Substitutions in a minibinder against a Fusobacterium EF-hand domain-containing protein

The target is an EF-hand domain-containing protein from Fusobacterium.

Target sequence: MELNRNHISLIHVAKQKLGLKEEEYRALLHQFNVNSSKDLTYAQFERLLEQFEKLGFESPYLSYKQKVRIKGLAKKVYGEDYKQALSKEIEKQAGYDIPFTRLNKEEASKMIIALEKIEEWKRKKGNL

Starting binder sequence: SIIKKLKSPKIMLIIQFILYDISKDFPEVNNLLKELEDNGGGPLDEPVPDDDNVSPEQKKKDSEIFKKVKKILKETGGDKEKRAKALEKLLNQ

Predicted complex (target, then binder):
């Protein structure tokens, strides 16, 4: 998946909102061997956005805490192949295939609730 | 060491992000990661500590150190071995 102008704009918004100095921002780009945000791969964009969130940036996507919670629950419920099962569930709910890291905050909250219910049901069944 | 001269949690955390990626192939930088965490950068999986207590003058000193980190990243390109050695040399001064 290639970056689009919205992804690049989000990086610039994050830089501004975090108050990153130019040397700080350039170092974060240079860790990926690029001189400009437009040259990032989608995977590098996701890593950079995660770093921005840890620095305090409030992105339009799900929070870091929601990402960790979904990943943890999904591993518990689906096992190590959880990514494929999550992708199918997201496609069912959203109508198209996107990574769970592209969920918005509301979608992520609903996913957490659904996974918690599945975990509770499995735990009760395992106790019986 | 130059790490102990750093006071901005934000700058230390950015350096930790950089070193963490290197540590996957060059675990010798793990000592630097631990030193940064202990110096106030904090764990990589937690939100950045507040830097409201860092003076503008100290932020400028931290920024001058960080410019050297940025220069190393640019000069070493994608060569993680050179990057690890150069960052170790800088940060252990």
């Amino acid at each position: 998946m290639e970056l689009n102008r919205n992804h690049i704009s989000l990086i610039h918004v994050a830089k501004q909102k975090l108050g990153l100095k130019e040397e700080e921002y350039r170092a974060l780009l240079h860790q990926f061997n690029v001189n400009s945000s437009k040259d990032l791969t989608y995977a590098q964009f996701e890593r950079l956005l995660e770093q921005f969130e840890k620095l305090g940036f409030e992105s339009p996507y799900l929070s870091y805490k929601q990402k960790v919670r979904i990943k943890g629950l999904a591993k518990k419920v689906y096992g190590e192949d959880y990514k494929q099962a999550l992708s199918k569930e997201i496609e069912k709910q959203a109508g198209y295939d996107i990574p769970f890291t592209r969920l918005n905050k509301e979608e992520a909250s609903k996913m957490i609730i659904a996974l918690e219910k599945i975990e509770e049901w499995k735990r009760k069944k395992g106790n019986l | 060491s130059i790490i102990k001269k750093l006071k901005s949690p934000k700058i230390m955390l950015i350096i930790q992000f950089i070193l963490y990626d290197i540590s996957k192939d060059f675990p010798e930088v793990n000592n630097l990661l631990k030193e940064l965490e202990d110096n106030g950068g904090g764990p990589l999986d937690e939100p950045v500590p507040d830097d409201d207590n860092v003076s503008p003058e100290q932020k400028k000193k931290d920024s001058e150190i960080f410019k050297k980190v940025k220069k190393i990243l640019k000069e070493t390109g994608g060569d993680k071995e050179k990057r690890a050695k150069a960052l170790e040399k800088l940060l252990n001064q």

All structures and binding outcomes described here are computed predictions, not measurements.

Would I to K at position 14 of the binder, together with N to L at position 30, disrupt binding to the target? Yes, predicted binding is weaker than in the starting design, which remains the parent, the design on which the next mutant is built. Binder I14, in helix 1, lies against target E24, L28 and L55, while binder N30 has no lasting contact with the target. The mutant cannot be placed reliably on the target. A charged lysine between two leucines is a plausible cause, though the substitutions are not tested separately.

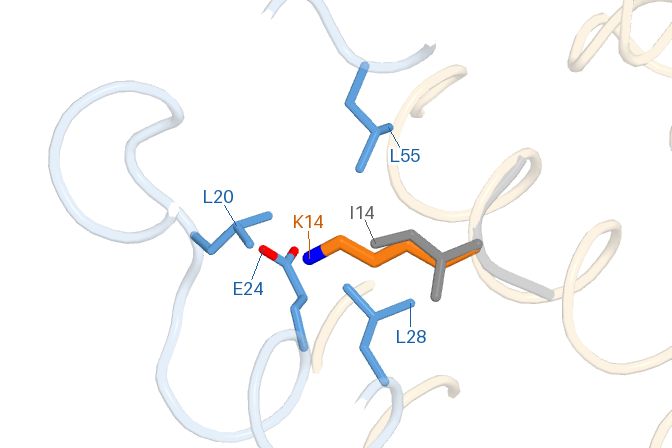
I to K at binder position 14, overlaid on the parent's pose, with the old side chain in gray, the new one in orange and target L20, E24, L28 and L55 in blue. These views use one predicted model apiece and draw its polar contacts as dashes; the discussion ignores those that don't recur across predictions.

Does I to N at position 11, with F to S at position 17, compromise binding relative to the parent? Yes, it is predicted to, and neither substitution is kept. Binder I11 rests on target E24, and the ring of binder F17 covers target Q51, K54 and L55. The mutant's position on the target is uncertain, so its contacts are unknown. Both substitutions trade a hydrophobic side chain for a polar one, which probably weakens the packing of helix 1.

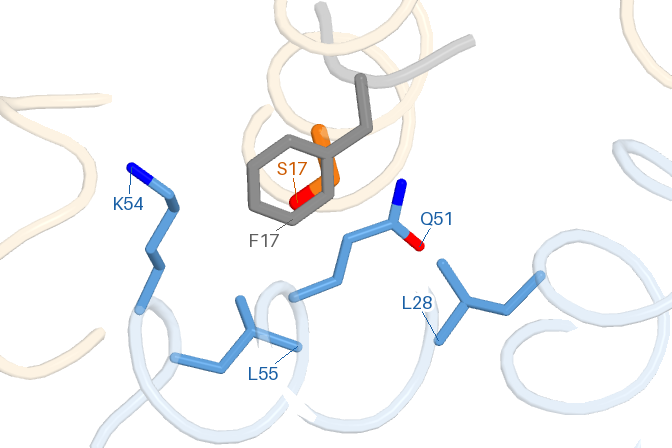
F to S at binder position 17, with target L28, Q51, K54 and L55.

Does the mutant with K to Y at position 10 and L to I at position 13 hold on to the target more tightly? Seemingly not; its modelled grip loosens, and the parent stays. Binder K10 forms a salt bridge with target E24, and binder L13 leans on target L55. No dependable bound arrangement emerges for the mutant. Tyrosine cannot supply the positive charge, and isoleucine branches closer to the backbone than leucine, so either substitution could contribute.

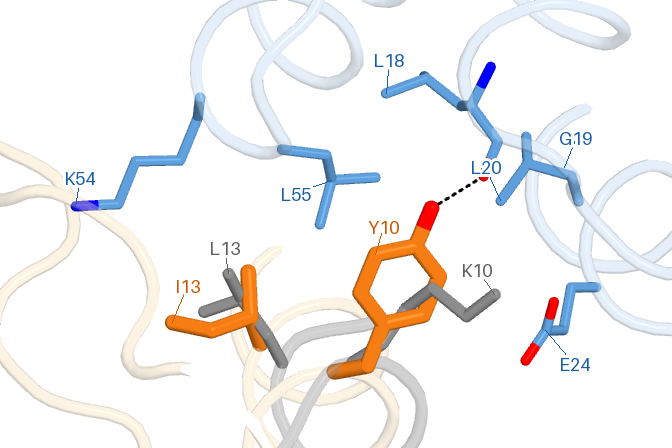
K to Y at binder position 10 and L to I at position 13, with target L18, G19, L20, E24, K54 and L55.

Does the mutant with F to S at position 17 and F to I at position 66 lose affinity for the target? Yes, predicted affinity falls, and the pair is dropped. Binder F17 meets target Q51, K54 and L55, while binder F66, in helix 3, meets target E23, E24 and A27. Removing both rings may thin the packing in two places at once, but the mutant's placement is too uncertain to show this.

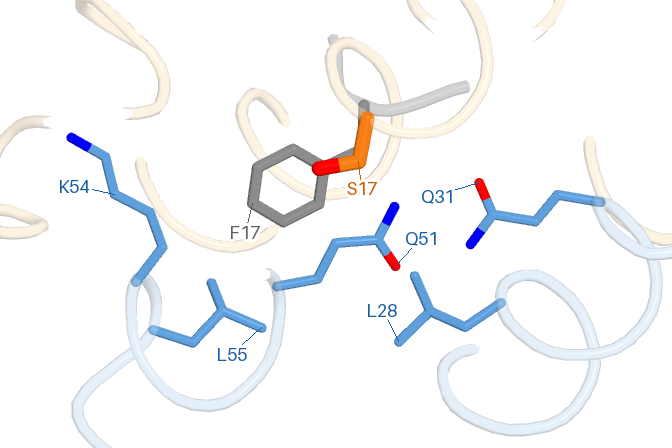
F to S at binder position 17, with target L28, Q31, Q51, K54 and L55.

How does the mutant with L to E at position 44 compare with the parent in affinity? It matches the parent closely in the prediction and is not carried forward. This binder loop residue makes a backbone hydrogen bond to target K54. Glutamate keeps that bond and adds a salt bridge to the same lysine. The charge pair may bring little because water competes for both partners.

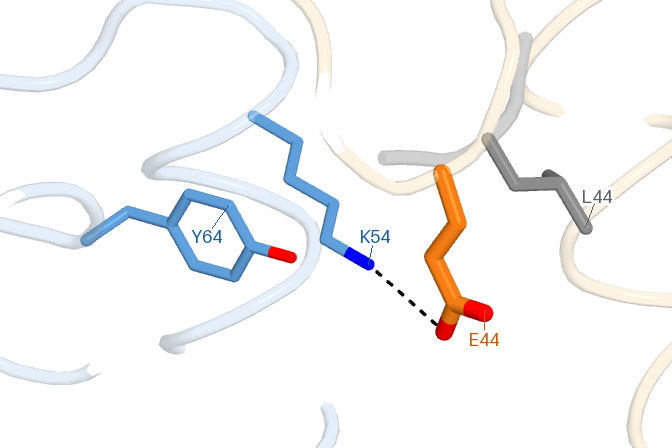
L to E at binder position 44, with target K54 and Y64.

Does K to L at position 70 leave binding unchanged? No, predicted binding goes up greatly, and this mutant becomes the parent. Binder K70, in helix 3, lies against target E23 and R26. Leucine keeps both contacts and also reaches target A27, while binder K74 settles against target H30. A likely explanation is that leucine suits the alanine and the hydrocarbon stems of the charged target residues, and it also removes a positive charge from beside target R26.

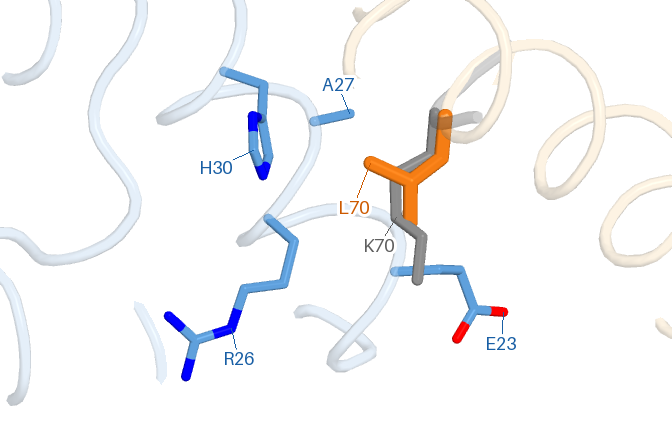
K to L at binder position 70, with target E23, R26, A27 and H30.

Would F to I at position 17, with F to R at position 66, disrupt binding? Yes, modelled binding is severely disrupted, and the parent is retained. Binder I17 touches target L28 in place of Q51, K54 and L55. Binder R66 exchanges the ring's packing on target E23, E24 and A27 for a salt bridge with E24 and a hydrogen bond to the backbone of target G19. The binder shifts, gaining contacts with target K54 and Y64, but binder I14 leaves target L28, and binder K10 and D21 lose their salt bridges to target E24 and R47. The new contacts apparently do not make up for the old ones.

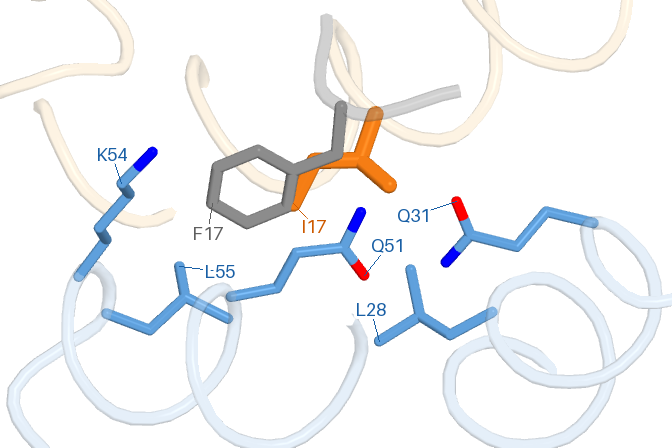
F to I at binder position 17, with target L28, Q31, Q51, K54 and L55.

Does I to T at position 11 compromise binding relative to the parent? No, the two are predicted to match, and the parent stays. Either side chain only grazes target E24, which may explain the tolerance. Elsewhere, binder K67 gains contact with target E23, and binder K10 loses its salt bridge to target E24, suggesting that this bridge is not essential.

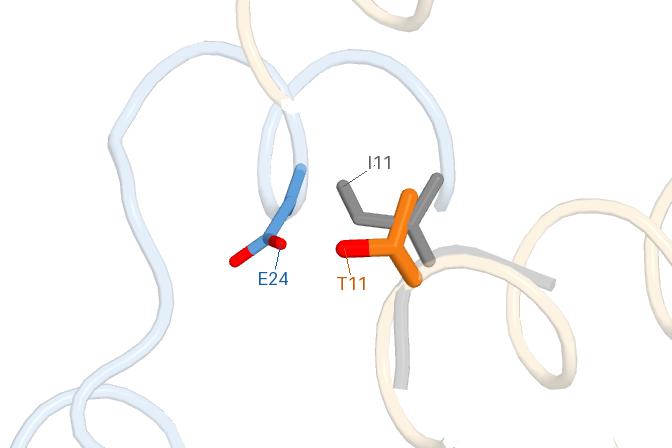
I to T at binder position 11, with target E24.

Does the mutant with S to H at position 63 and F to Y at position 66 hold on more tightly? Seemingly not; its predicted grip is far looser, and it is set aside. Binder S63 hydrogen bonds to target E23, and binder F66 sits against target E23, E24 and A27. The mutant yields no trustworthy model of the complex. Both replacements are larger and might crowd this patch, but their effects cannot be separated.

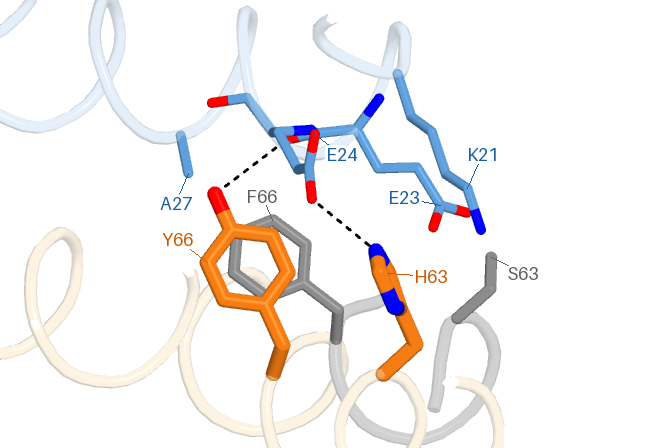
S to H at binder position 63 and F to Y at position 66, with target K21, E23, E24 and A27.

Does the mutant with F to K at position 66 lose affinity? Yes, much of the computed affinity is lost, so the parent keeps its phenylalanine. Lysine might seem a natural partner for target E23 and E24, yet the mutant finds no convincing position on the target. This single substitution suggests that the site needs nonpolar packing against the glutamates' carbon chains more than it needs an opposite charge.

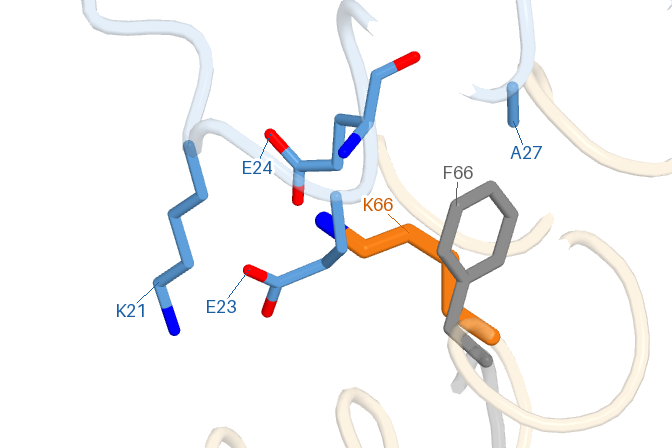
F to K at binder position 66, overlaid on the parent's pose, with target K21, E23, E24 and A27.

How does the mutant with L to K at position 70 and R to F at position 83 compare with the parent? It falls far short in predicted affinity and is discarded. Binder L70 contacts target E23, R26 and A27, whereas binder R83, in helix 4, only brushes target H30, Q31 and N33. The mutant's contacts cannot be assigned with confidence. Restoring lysine undoes a large gain and probably accounts for much of the loss, though position 83 may add to it.

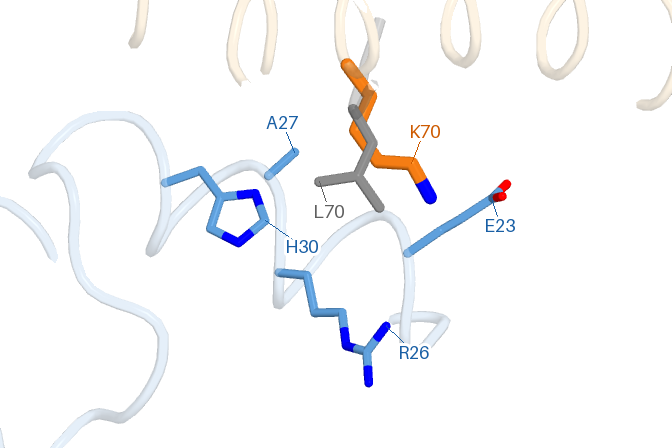
L to K at binder position 70, with target E23, R26, A27 and H30.

Does L to R at position 13, with S to N at position 63, leave binding unchanged? No, predicted binding goes up, and both substitutions pass into the new parent. Binder R13 rests on target L55 as leucine does, presumably through its hydrocarbon stem. Binder N63 gives up serine's hydrogen bond to target E23 and only skims target K21 and E23, while binder K67 comes into contact with E23. These contacts do not clearly explain the gain, and neither substitution can take the credit alone.

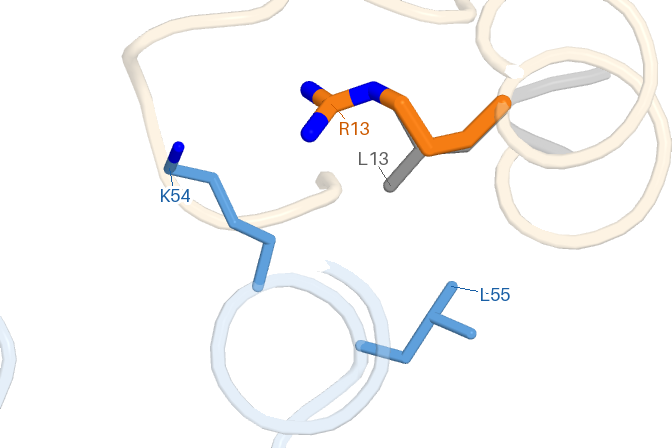
L to R at binder position 13, with target K54 and L55.

Would F to I at position 17, on its own, disrupt binding? No, modelled binding looks undisturbed, and the parent keeps F17. Isoleucine preserves the contacts with target Q51 and L55 and adds target K54. Binder K10 gains hydrogen bonds to the backbone of target L18 and G19, and binder R13 to that of target K54. In exchange, binder I14 loses target L28, and binder V48 loses its backbone bond to K54. The result points to arginine at position 66 as the likelier problem in the earlier pairing, although the parent has since changed.

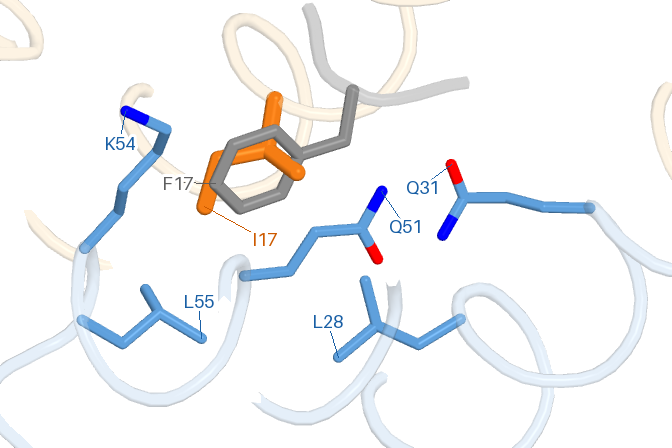
F to I at binder position 17, with target L28, Q31, Q51, K54 and L55.

Does I to L at position 11, with P to D at position 47, compromise binding? Yes, predicted binding is weaker, and neither is kept. Binder L11 lies on target E24 just as isoleucine does. In the binder loop, P47 has only a glancing contact with target K54, and D47 with target E53 and K54. The contacts leave the loss unexplained, though removing proline could make the loop more flexible.

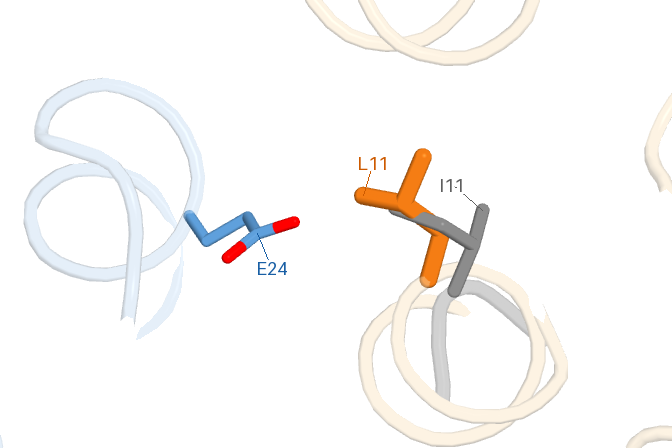
I to L at binder position 11, with target E24.

Does the mutant with G to S at position 78 hold on more tightly? Seemingly not; its computed grip stays similar, and glycine remains in the parent. Binder G78, in a loop, makes a backbone hydrogen bond to target N33, which serine hardly reaches. Binder R83 picks up a hydrogen bond to that same asparagine, so one bond may be standing in for the other.

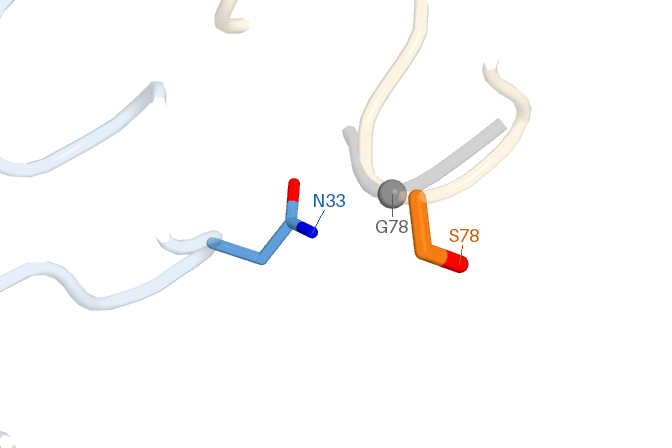
G to S at binder position 78, with target N33.

Does the mutant with F to M at position 17 lose affinity? Yes, predicted affinity drops sharply, and the parent stands. Methionine touches target Q51 and L55, as phenylalanine does. Binder V48 loses its backbone bond to target K54 and binder K10 gains a bond to the backbone of target G19, but both also happen with the tolerated isoleucine. The contacts therefore do not explain the drop. Flexible methionine may simply pack less firmly than a ring or a branched side chain.

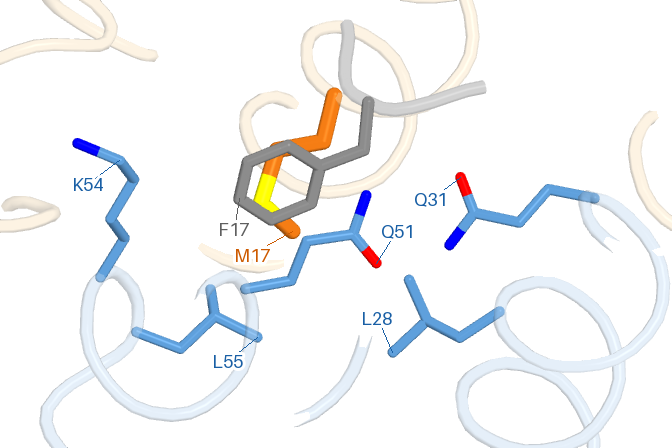
F to M at binder position 17, with target L28, Q31, Q51, K54 and L55.

How does the mutant with F to L at position 66 and G to K at position 77 compare with the parent? It outperforms the parent in predicted affinity and takes its place. Binder L66 stays against target E23 and E24 but no longer reaches A27, and binder K77 lies along target N33, which glycine scarcely touches. Binder L70 moves from target E23 and A27 to H30, binder N63 hydrogen bonds to E23, and binder K10 replaces I11 against E24. The gain could come from a better seating of helix 3, the added loop contact, or both.

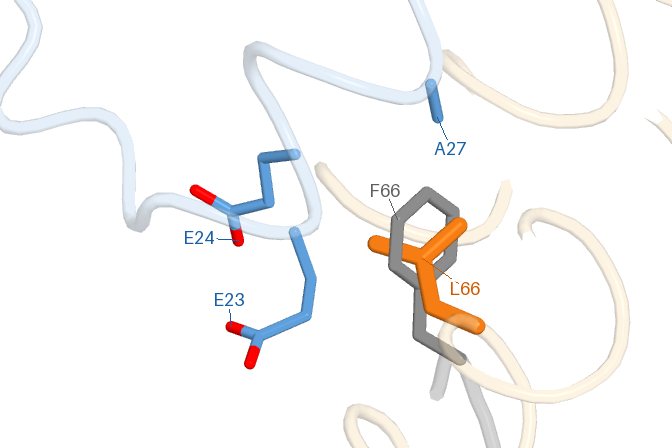
F to L at binder position 66, with target E23, E24 and A27.

Does L to Y at position 70, with R to T at position 83, leave binding unchanged? No, predicted binding goes down steeply, and both are rejected. Binder Y70 keeps leucine's contacts with target R26 and H30 and adds A27, but binder T83 lacks arginine's hydrogen bond to target N33. Binder K77 and G78 also let go of N33, and binder D45 loses its backbone bond to target K54. The bulky tyrosine may push the surfaces apart, or losing the arginine may loosen the contacts around N33.

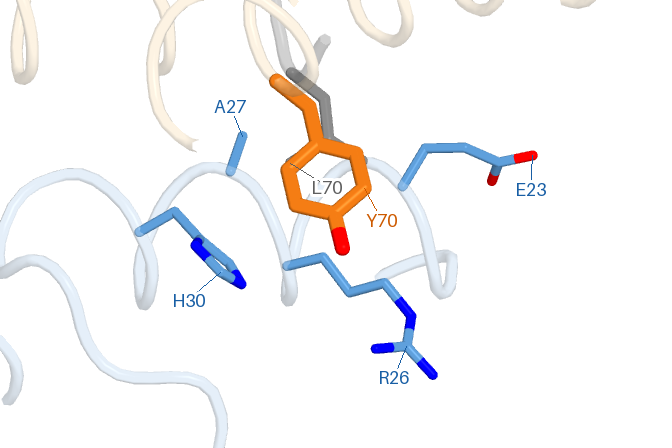
L to Y at binder position 70, with target E23, R26, A27 and H30.

Which design comes out best overall? It carries L to R at position 13, S to N at position 63, F to L at position 66, K to L at position 70 and G to K at position 77. It is predicted to bind far better than the starting design, and its interface is modelled with confidence.

Final binder sequence: SIIKKLKSPKIMRIIQFILYDISKDFPEVNNLLKELEDNGGGPLDEPVPDDDNVSPEQKKKDNEILKKVLKILKETKGDKEKRAKALEKLLNQ

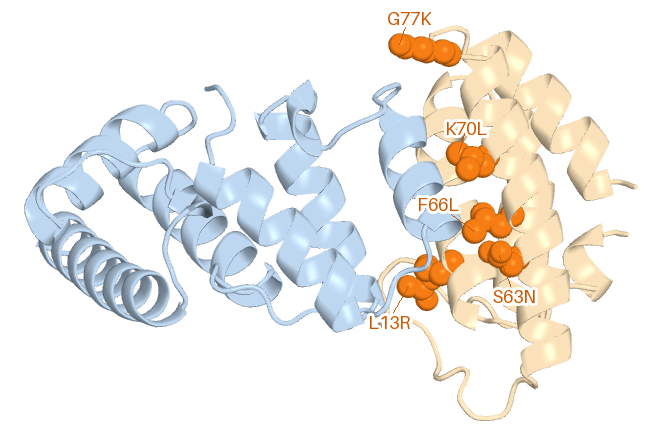
The final complex, with the target in pale blue, the binder in pale orange and the side chains that differ from the start as orange spheres.

What does this target want from a binder? The predictions favor nonpolar packing from binder helices 1 and 3, even against charged target residues. In helix 3, they favor leucine at position 70, beside target R26 and H30, and leucine or phenylalanine at position 66, against target E23 and E24. In helix 1, they favor phenylalanine or isoleucine at position 17, over target Q51 and L55, and probably isoleucine at position 14, by target E24 and L28. Around this core, the best model places binder L73 on target A27 and H30, binder R13 on target L55, binder N63 at target E23, the loop backbone at target K54, and binder K77, G78 and R83 around target N33. The evidence for R13, N63, L66 and K77 comes only from paired substitutions.

The predictions argue most clearly against lysine at binder positions 66 and 70 and methionine at position 17. Lysine at 14, serine at 17, arginine at 66 and tyrosine at 66 or 70 also deserve caution, though each appears only alongside another substitution. An added salt bridge does not by itself improve predicted binding here, so the shape and nonpolar character of the core side chains look like the better guide.